User: The target is a ubiquitin-like protein from Blastocystis: MDFVAKKETGEAKPEGEDTIVIRVCDSEGNNVHFRVKSNTKMKKVFKNYSSKMGRDQSYFRFMYDGRCIGQDDTPESLGMEDGDHIDCELEQVGGF

The starting antibody Fv, numbered sequentially along each chain, is: VH: EVQLQQSGPELVQPGASVKISCKTSGYDFTYYLMHWVKQSHGKSLEWIGGIMPLYDKTSYKQSFKDKATLTVDKSSSTAYMELNSLTSEDSAVYYCATGQLGYWGQGTLVTVSA VL: DILLTQSPAILSVSPGERVSFSCRASQSVSIKLHWFQQRINGSPRLLIEYATSLKSGIPSRFSGSGSGTDFTLTINSVESEDIADYYCQQTLSTPTTFGSGTKLEIK

Computed backbone of the complex, before any changes:
């Protein structure tokens, strides 16, 4: 299992040695947590998040540390650490 | 190491324009938002706008829409802000910043003389 | 636009004292509230992201708390190098906005 999606709970972490928790923060103040492997393609996170929100993926833009995240980026390629935040913005107006 | 080096101070007449540069190094310029921030003497910080070099897309605070123009030159990893029709109210230090405002230029002082 | 009100405007404390900075938002910003330090003649320096996350390289004497509308930056034992202005910033709503600032003075 590459990830577990849930609303922010602050609960116990899975036992995987190569997994981290990333927190997706949207423009409405929601926080959604994902547990992923360091080599998980970010497109899996985007797809899961967009499905959860009932929107096509193109509706959103995902940013890490002010950087646009590409579909083939991974937590490792972005230098992400456990507990790091991703900002989810509306594509037409977000990121600013 | 990430560096943002801004152009030097400007002393200009009312009605003139200035173009401030922000030359970057140490990170992948095209993938990060570049923000511009104004700080009037003794006052807080005010966001002017930002530009995403990857998409060549800009966003401006409404009050700066007719004042500031943001551009980039990807080949030189340099961002620019042009301020037009300057008045004394535009006298301030202007910063570029990136990486979710984790990295800042040194600031460019613009003084508009009467 | 979301207004951030910082209080007090000036804090004056002795070295080693604990100090707290207040930032109040005109509407909820969830956890998208960040803290900056600006020393005289310096550029802003990001201290804390997302209300509580200490930025790498920032001394552990700095901490942040709060969510929604009320946020606090704390220095648990002030050092002379902490003389600066401190600003909060919200990134929930465009345009991003900053508070009016609190000046920290050392007696």
């Amino acid at each position: 299992m590459d990830f577990v999606a849930k609303k922010e709970t602050g609960e116990a972490k899975p036992e995987g040695e190569d997994t981290i928790v990333i927190r997706v923060c949207d423009s409405e103040g929601n926080n959604v947590h994902f547990r992923v492997k360091s080599n998980t393609k970010m497109k899996k996170v985007f797809k899961n998040y967009s499905s959860k929100m009932g929107r096509d993926q193109s509706y959103f833009r995902f940013m890490y540390d002010g950087r646009c995240i590409g579909q083939d980026d991974t937590p490792e390629s972005l230098g992400m650490e456990d507990g790091d935040h991703i900002d989810c913005e509306l594509e037409q107006v977000g990121g600013f | 190491e990430v560096q943002l080096q801004q152009s030097g101070p400007e002393l200009v007449q009312p009605g003139a324009s200035v173009k401030i540069s922000c030359k970057t190094s140490g990170y992948d310029f095209t993938y990060y938002l570049m923000h511009w921030v104004k700080q009037s003497h003794g006052k807080s910080l005010e966001w002017i706008g930002g530009i995403m070099p990857l998409y060549d897309k800009t966003s401006y605070k409404q009050s700066f829409k007719d004042k500031a123009t943001l551009t980039v030159d990807k080949s030189s990893s340099t961002a620019y802000m042009e301020l037009n029709s300057l008045t004394s109210e535009d006298s301030a230090v202007y910063y570029c910043a990136t990486g979710q405002l984790g990295y800042w230029g040194q600031g460019t002082l613009v003084t508009v003389s009467a | 636009d979301i207004l951030l009100t910082q209080s007090p405007a000036i804090l004056s404390v002795s070295p080693g004292e604990r100090v707290s900075f207040s930032c109040r938002a005109s509407q909820s910003v969830s956890i998208k509230l960040h803290w900056f330090q600006q020393r005289i003649n310096g550029s802003p320096r990001l201290l804390i992201e997302y209300a509580t996350s200490l930025k790498s390289g920032i001394p552990s004497r700095f901490s942040g708390s709060g969510s929604g509308t009320d946020f606090t930056l704390t220095i648990n034992s002030v050092e002379s190098e902490d003389i600066a202005d401190y600003y909060c910033q919200q990134t929930l709503s465009t345009p991003t906005t900053f508070g009016s600032g609190t000046k920290l003075e050392i007696k």

All structures and outcomes here are computed predictions, with no measurement behind them.

What does heavy-chain K57E do?

Advisor: Predicted binding is improved, and the mutation is carried forward. In CDR-H2, K57 hydrogen-bonds to the backbone of target E91 but puts a positive charge beside target R61. Glutamate gives up that hydrogen bond and forms a salt bridge with R61, which heavy-chain Y55 now also contacts. Turning repulsion into attraction probably explains the gain.

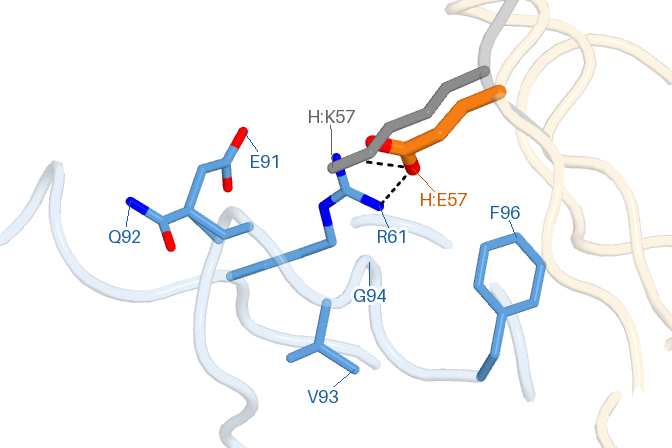
Heavy-chain K57E is shown with the old side chain gray, the new one orange, and target residues including R61 and E91 blue. Here and below, any dashes link polar atoms that lie close in one sampled model; the text goes by what most predictions agree on, which may be fewer bonds.

User: What about heavy-chain Y32F + I51L + light-chain I31L?

Advisor: This is inferior by the score to the best design so far and is dropped. Heavy-chain F32 keeps tyrosine's contacts with target G66 and R67, and position 51 still only grazes target F96. Light-chain L31 loses isoleucine's packing against target C25. That loss may matter, but no mutation is isolated.

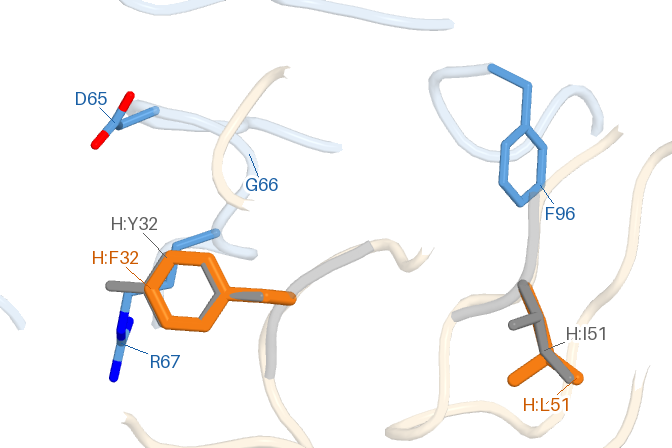
Heavy-chain Y32F + I51L appears with target D65, G66, R67 and F96.

User: And heavy-chain D28R + L33G + Q100D?

Advisor: The modelled interface deteriorates sharply, leaving no reliable placement for the antibody. Beforehand, heavy-chain L33 rests against target M63 and F96 and Q100 against target D65, while heavy-chain D28 has no stable contact. Glycine removes a hydrophobic side chain, and aspartate would put one acid near another, so either could contribute.

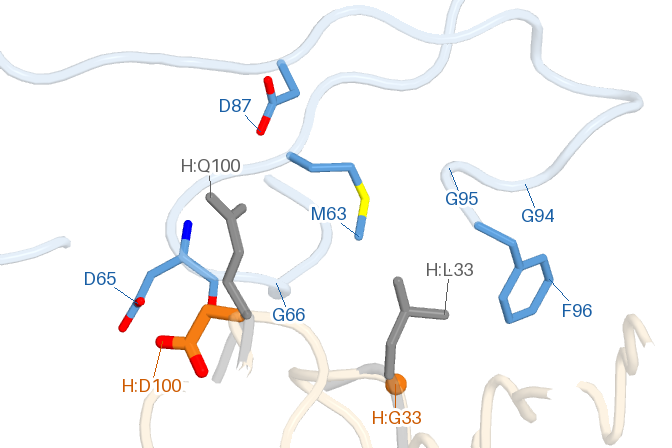
Heavy-chain L33G + Q100D is overlaid on the earlier pose, near target M63, D65 and F96.

User: How does heavy-chain Y32P + E57L + Q100N fare?

Advisor: It is predicted to be strongly deleterious, and no dependable complex emerges. Leucine cannot keep the salt bridge to target R61. Proline may distort CDR-H1 where Y32 meets target G66 and R67, and asparagine shortens the side chain lying against target D65. Their effects cannot be separated here.

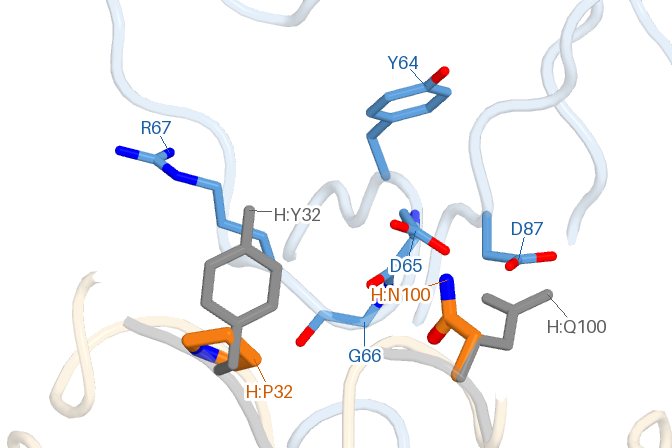
Heavy-chain Y32P + Q100N is overlaid on the earlier pose, near target D65, G66 and R67.

User: What happens with heavy-chain E57R alone?

Advisor: Predicted binding is reduced, so E57 stays. The salt bridge to target R61 gives way to neighboring positive charges, and heavy-chain Y32 loses contact with target G66. Both lysine and arginine trail glutamate here, which suggests that charge matters.

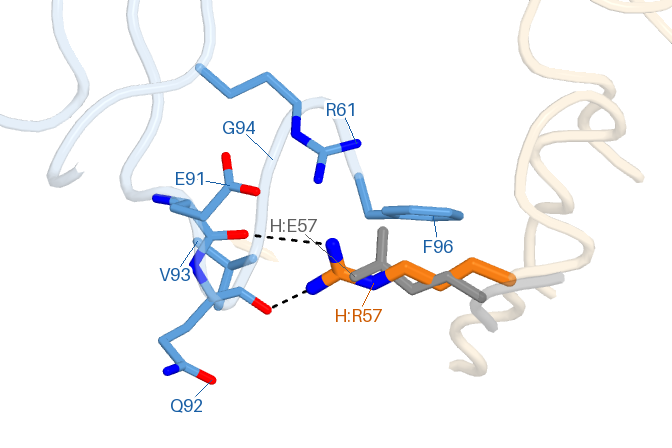
Heavy-chain E57R is shown near target R61, E91 and F96.

User: What about heavy-chain Y32M + S59I + light-chain K32R?

Advisor: The modelled interaction gets weaker, and the set is discarded. Both heavy-chain replacements preserve their contacts, and heavy-chain D28 gains a salt bridge to target R67. Light-chain R32 still pairs with target D87 and E89, but loses lysine's packing against target C25 and hydrogen bond to the D26 backbone. Arginine may fit less well despite having the same charge, though it is not tested alone.

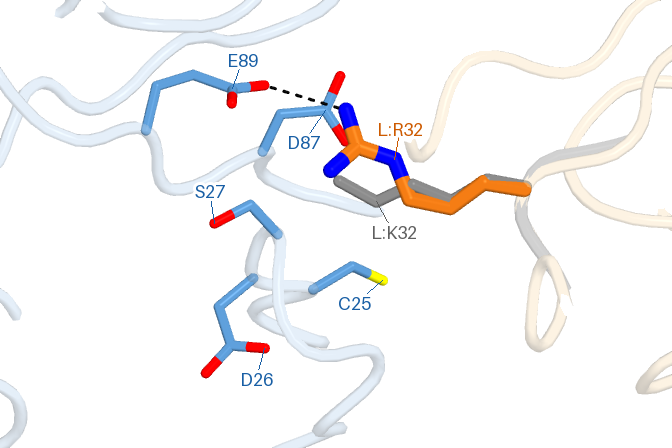
Light-chain K32R appears with target C25, D26, D87 and E89.

User: And heavy-chain L33I + Y55H + light-chain S30I?

Advisor: Predicted binding is greatly reduced, with the antibody's position uncertain. In the best design so far, heavy-chain L33 contacts target M63 and F96, heavy-chain Y55 lies against target R61, and light-chain S30 hydrogen-bonds to the target G29 backbone. Altered branching, a smaller ring or a lost hydroxyl could each disturb the fit.

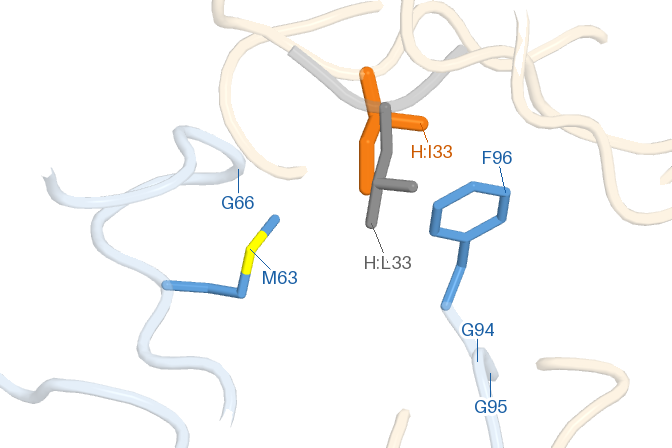
Heavy-chain L33I is shown with target M63, G66 and F96.

User: What does heavy-chain G50T + E57Y + Q100N do?

Advisor: This step is predicted to be roughly neutral and is not kept. Heavy-chain position 50 brushes target F96 either way. Y57 loses the salt bridge to target R61, and other heavy-chain contacts with target R61, G66 and C68 disappear. However, heavy-chain N100 adds a hydrogen bond to the target G66 backbone, and heavy-chain L33 gains packing there. These gains may offset the losses, so the salt bridge seems helpful but replaceable.

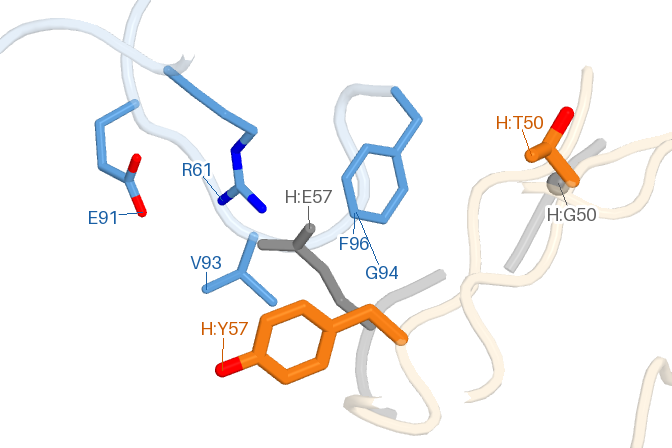
Heavy-chain G50T + E57Y appears with target R61, V93, G94 and F96.

User: What about light-chain Y50F?

Advisor: It is far inferior by the score and yields no trustworthy pose. Y50, in CDR-L2, lies against target H85 and D87 and hydrogen-bonds to D87. Phenylalanine lacks only the hydroxyl, which points to that hydrogen bond as an anchor.

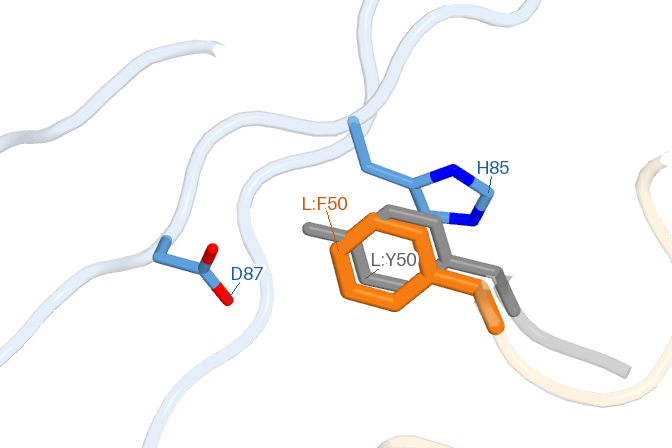
Light-chain Y50F is shown beside target H85 and D87.

User: And heavy-chain E57I?

Advisor: The modelled interface deteriorates, so glutamate remains. Isoleucine only skims target F96, while both the salt bridge and heavy-chain Y55's packing against target R61 vanish. A hydrophobic side chain apparently offers too little in exchange.

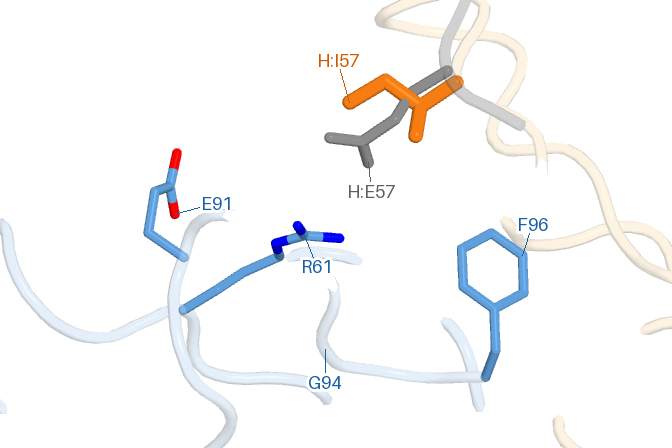
Heavy-chain E57I appears with target R61, E91, G94 and F96.

User: How does heavy-chain Y32V + G102R + light-chain L92I fare?

Advisor: The modelled interaction gets stronger, making this the best design so far. In CDR-H3, G102 has no consistent contact, whereas arginine forms a salt bridge with target D65. Heavy-chain V32 still meets target G66 and R67, and light-chain I92 still meets target S27. Heavy-chain D28 gains a salt bridge to target R67, although light-chain S30 loses its contacts with target G29 and light-chain K32 its hydrogen bond to target D26. The new charge pairs plausibly outweigh those losses, but the credit belongs to the set.

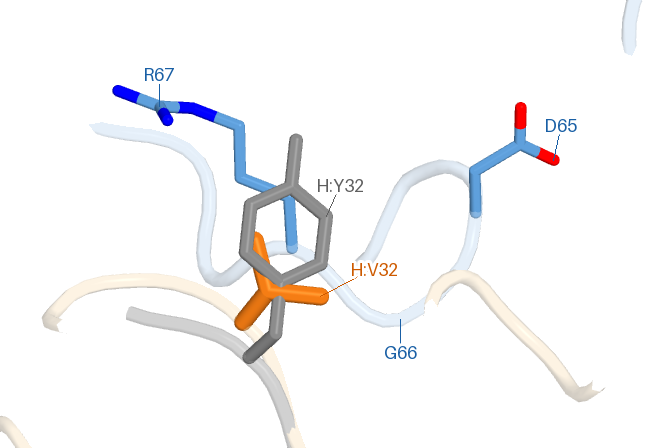
Heavy-chain Y32V is shown with target D65, G66 and R67.

User: What does heavy-chain L33S do to that design?

Advisor: Predicted binding is reduced, and leucine is retained. Serine keeps the backbone hydrogen bond to target G66 and contact with F96, but no longer reaches M63. Among other shifts, light-chain K32 loses its salt bridge to target E89. Leucine's hydrophobic bulk probably suits the methionine better than a small polar group does.

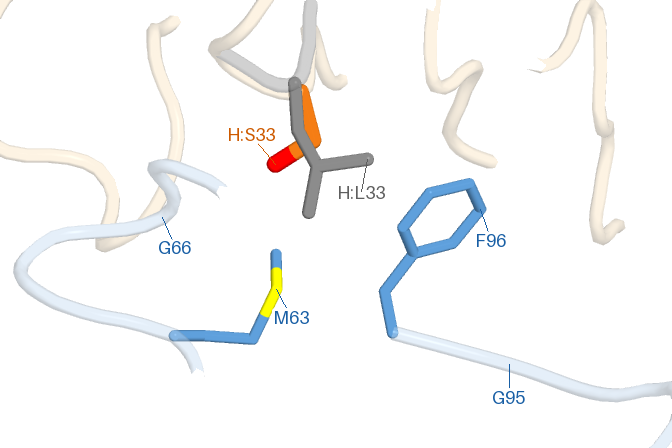
Heavy-chain L33S appears with target M63, G66, G95 and F96.

User: And heavy-chain I51T + Q100R + light-chain T52S?

Advisor: This is superior by the score, and all three mutations are carried forward. Heavy-chain R100 lies against target D65 as glutamine does, but without the backbone hydrogen bond. Heavy-chain position 51 still grazes target F96, and light-chain position 52 has no stable contact either way. Heavy-chain L54 gains contact with target C68, while heavy-chain V32 loses target G66. Positive charge near D65 may help, but R100 makes no salt bridge, and the contacts do not clearly explain the gain.

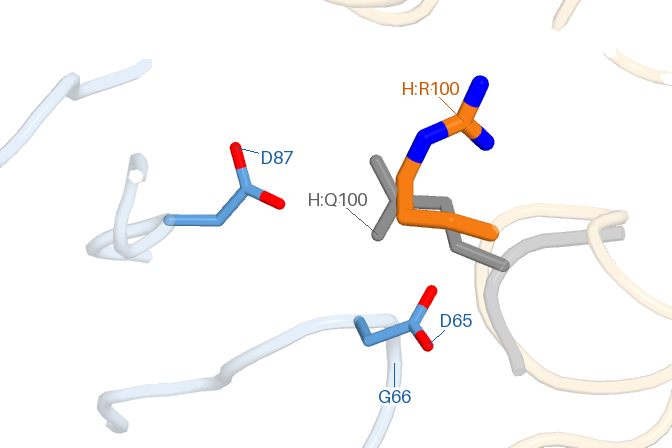
Heavy-chain Q100R is shown with target D65, G66 and D87.

User: What about light-chain Y50R?

Advisor: The modelled interaction gets much weaker, with no reliable arrangement of the complex, so tyrosine stays. Arginine could in principle pair with target D87, but apparently cannot replace a ring resting against target H85 and a hydroxyl positioned to bond with D87.

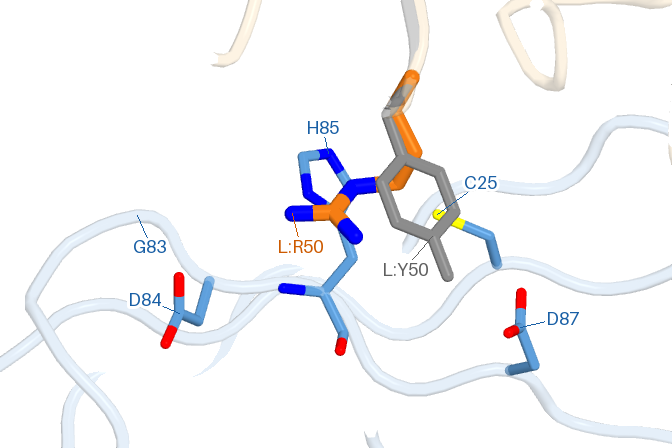
Light-chain Y50R is overlaid on the earlier pose, near target C25, H85 and D87.

User: And heavy-chain L54I + light-chain I31T + T94D?

Advisor: The combination is predicted to be strongly deleterious and is dropped. Heavy-chain I54 loses most of leucine's contact with target C68, while both mutated light-chain positions touch the target only lightly before and after. Light-chain K32 loses its salt bridge to target E89, and light-chain Y50 its packing against target D87. These scattered losses may add up, but no single mutation can be blamed.

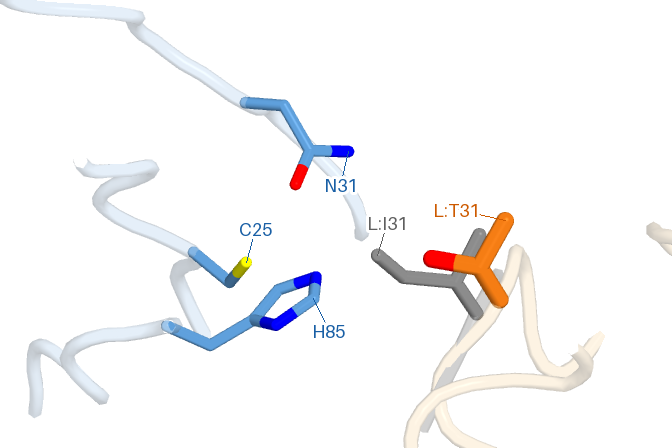
Light-chain I31T appears with target C25, N31 and H85.

User: Which design is best overall, and what does this target want from a binder?

Advisor: The best carries heavy-chain Y32V + I51T + K57E + Q100R + G102R + light-chain T52S + L92I, and its predicted binding is greatly improved over the start: VH: EVQLQQSGPELVQPGASVKISCKTSGYDFTYVLMHWVKQSHGKSLEWIGGTMPLYDETSYKQSFKDKATLTVDKSSSTAYMELNSLTSEDSAVYYCATGRLRYWGQGTLVTVSA VL: DILLTQSPAILSVSPGERVSFSCRASQSVSIKLHWFQQRINGSPRLLIEYASSLKSGIPSRFSGSGSGTDFTLTINSVESEDIADYYCQQTISTPTTFGSGTKLEIK

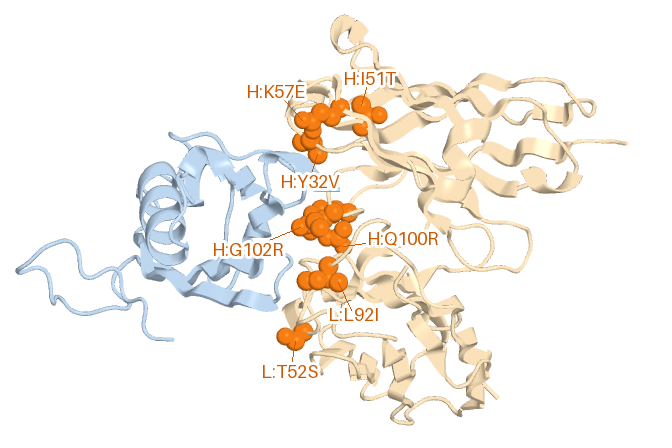
The whole final complex is shown with the target pale blue, the binder pale orange and the mutated side chains as orange spheres.

The predictions favor complementary charges: heavy-chain E57 and D28 facing target R61 and R67, heavy-chain R102 facing target D65, and light-chain K32 facing target D87 and E89. Of these, only position 57 is tested alone.

They also favor tyrosine at light-chain 50, with its hydroxyl reaching target D87, and leucine at heavy-chain 33, against target M63 and F96. Heavy-chain Y31 and L33 supply backbone hydrogen bonds to target C68 and G66, and heavy-chain M52 and L54 add hydrophobic packing around C68. Heavy-chain 32 need not be aromatic, at least alongside the other retained mutations.

The predictions argue against a positive charge or a lone change to isoleucine at heavy-chain 57, a small side chain at heavy-chain 33, and replacing light-chain Y50, even with phenylalanine.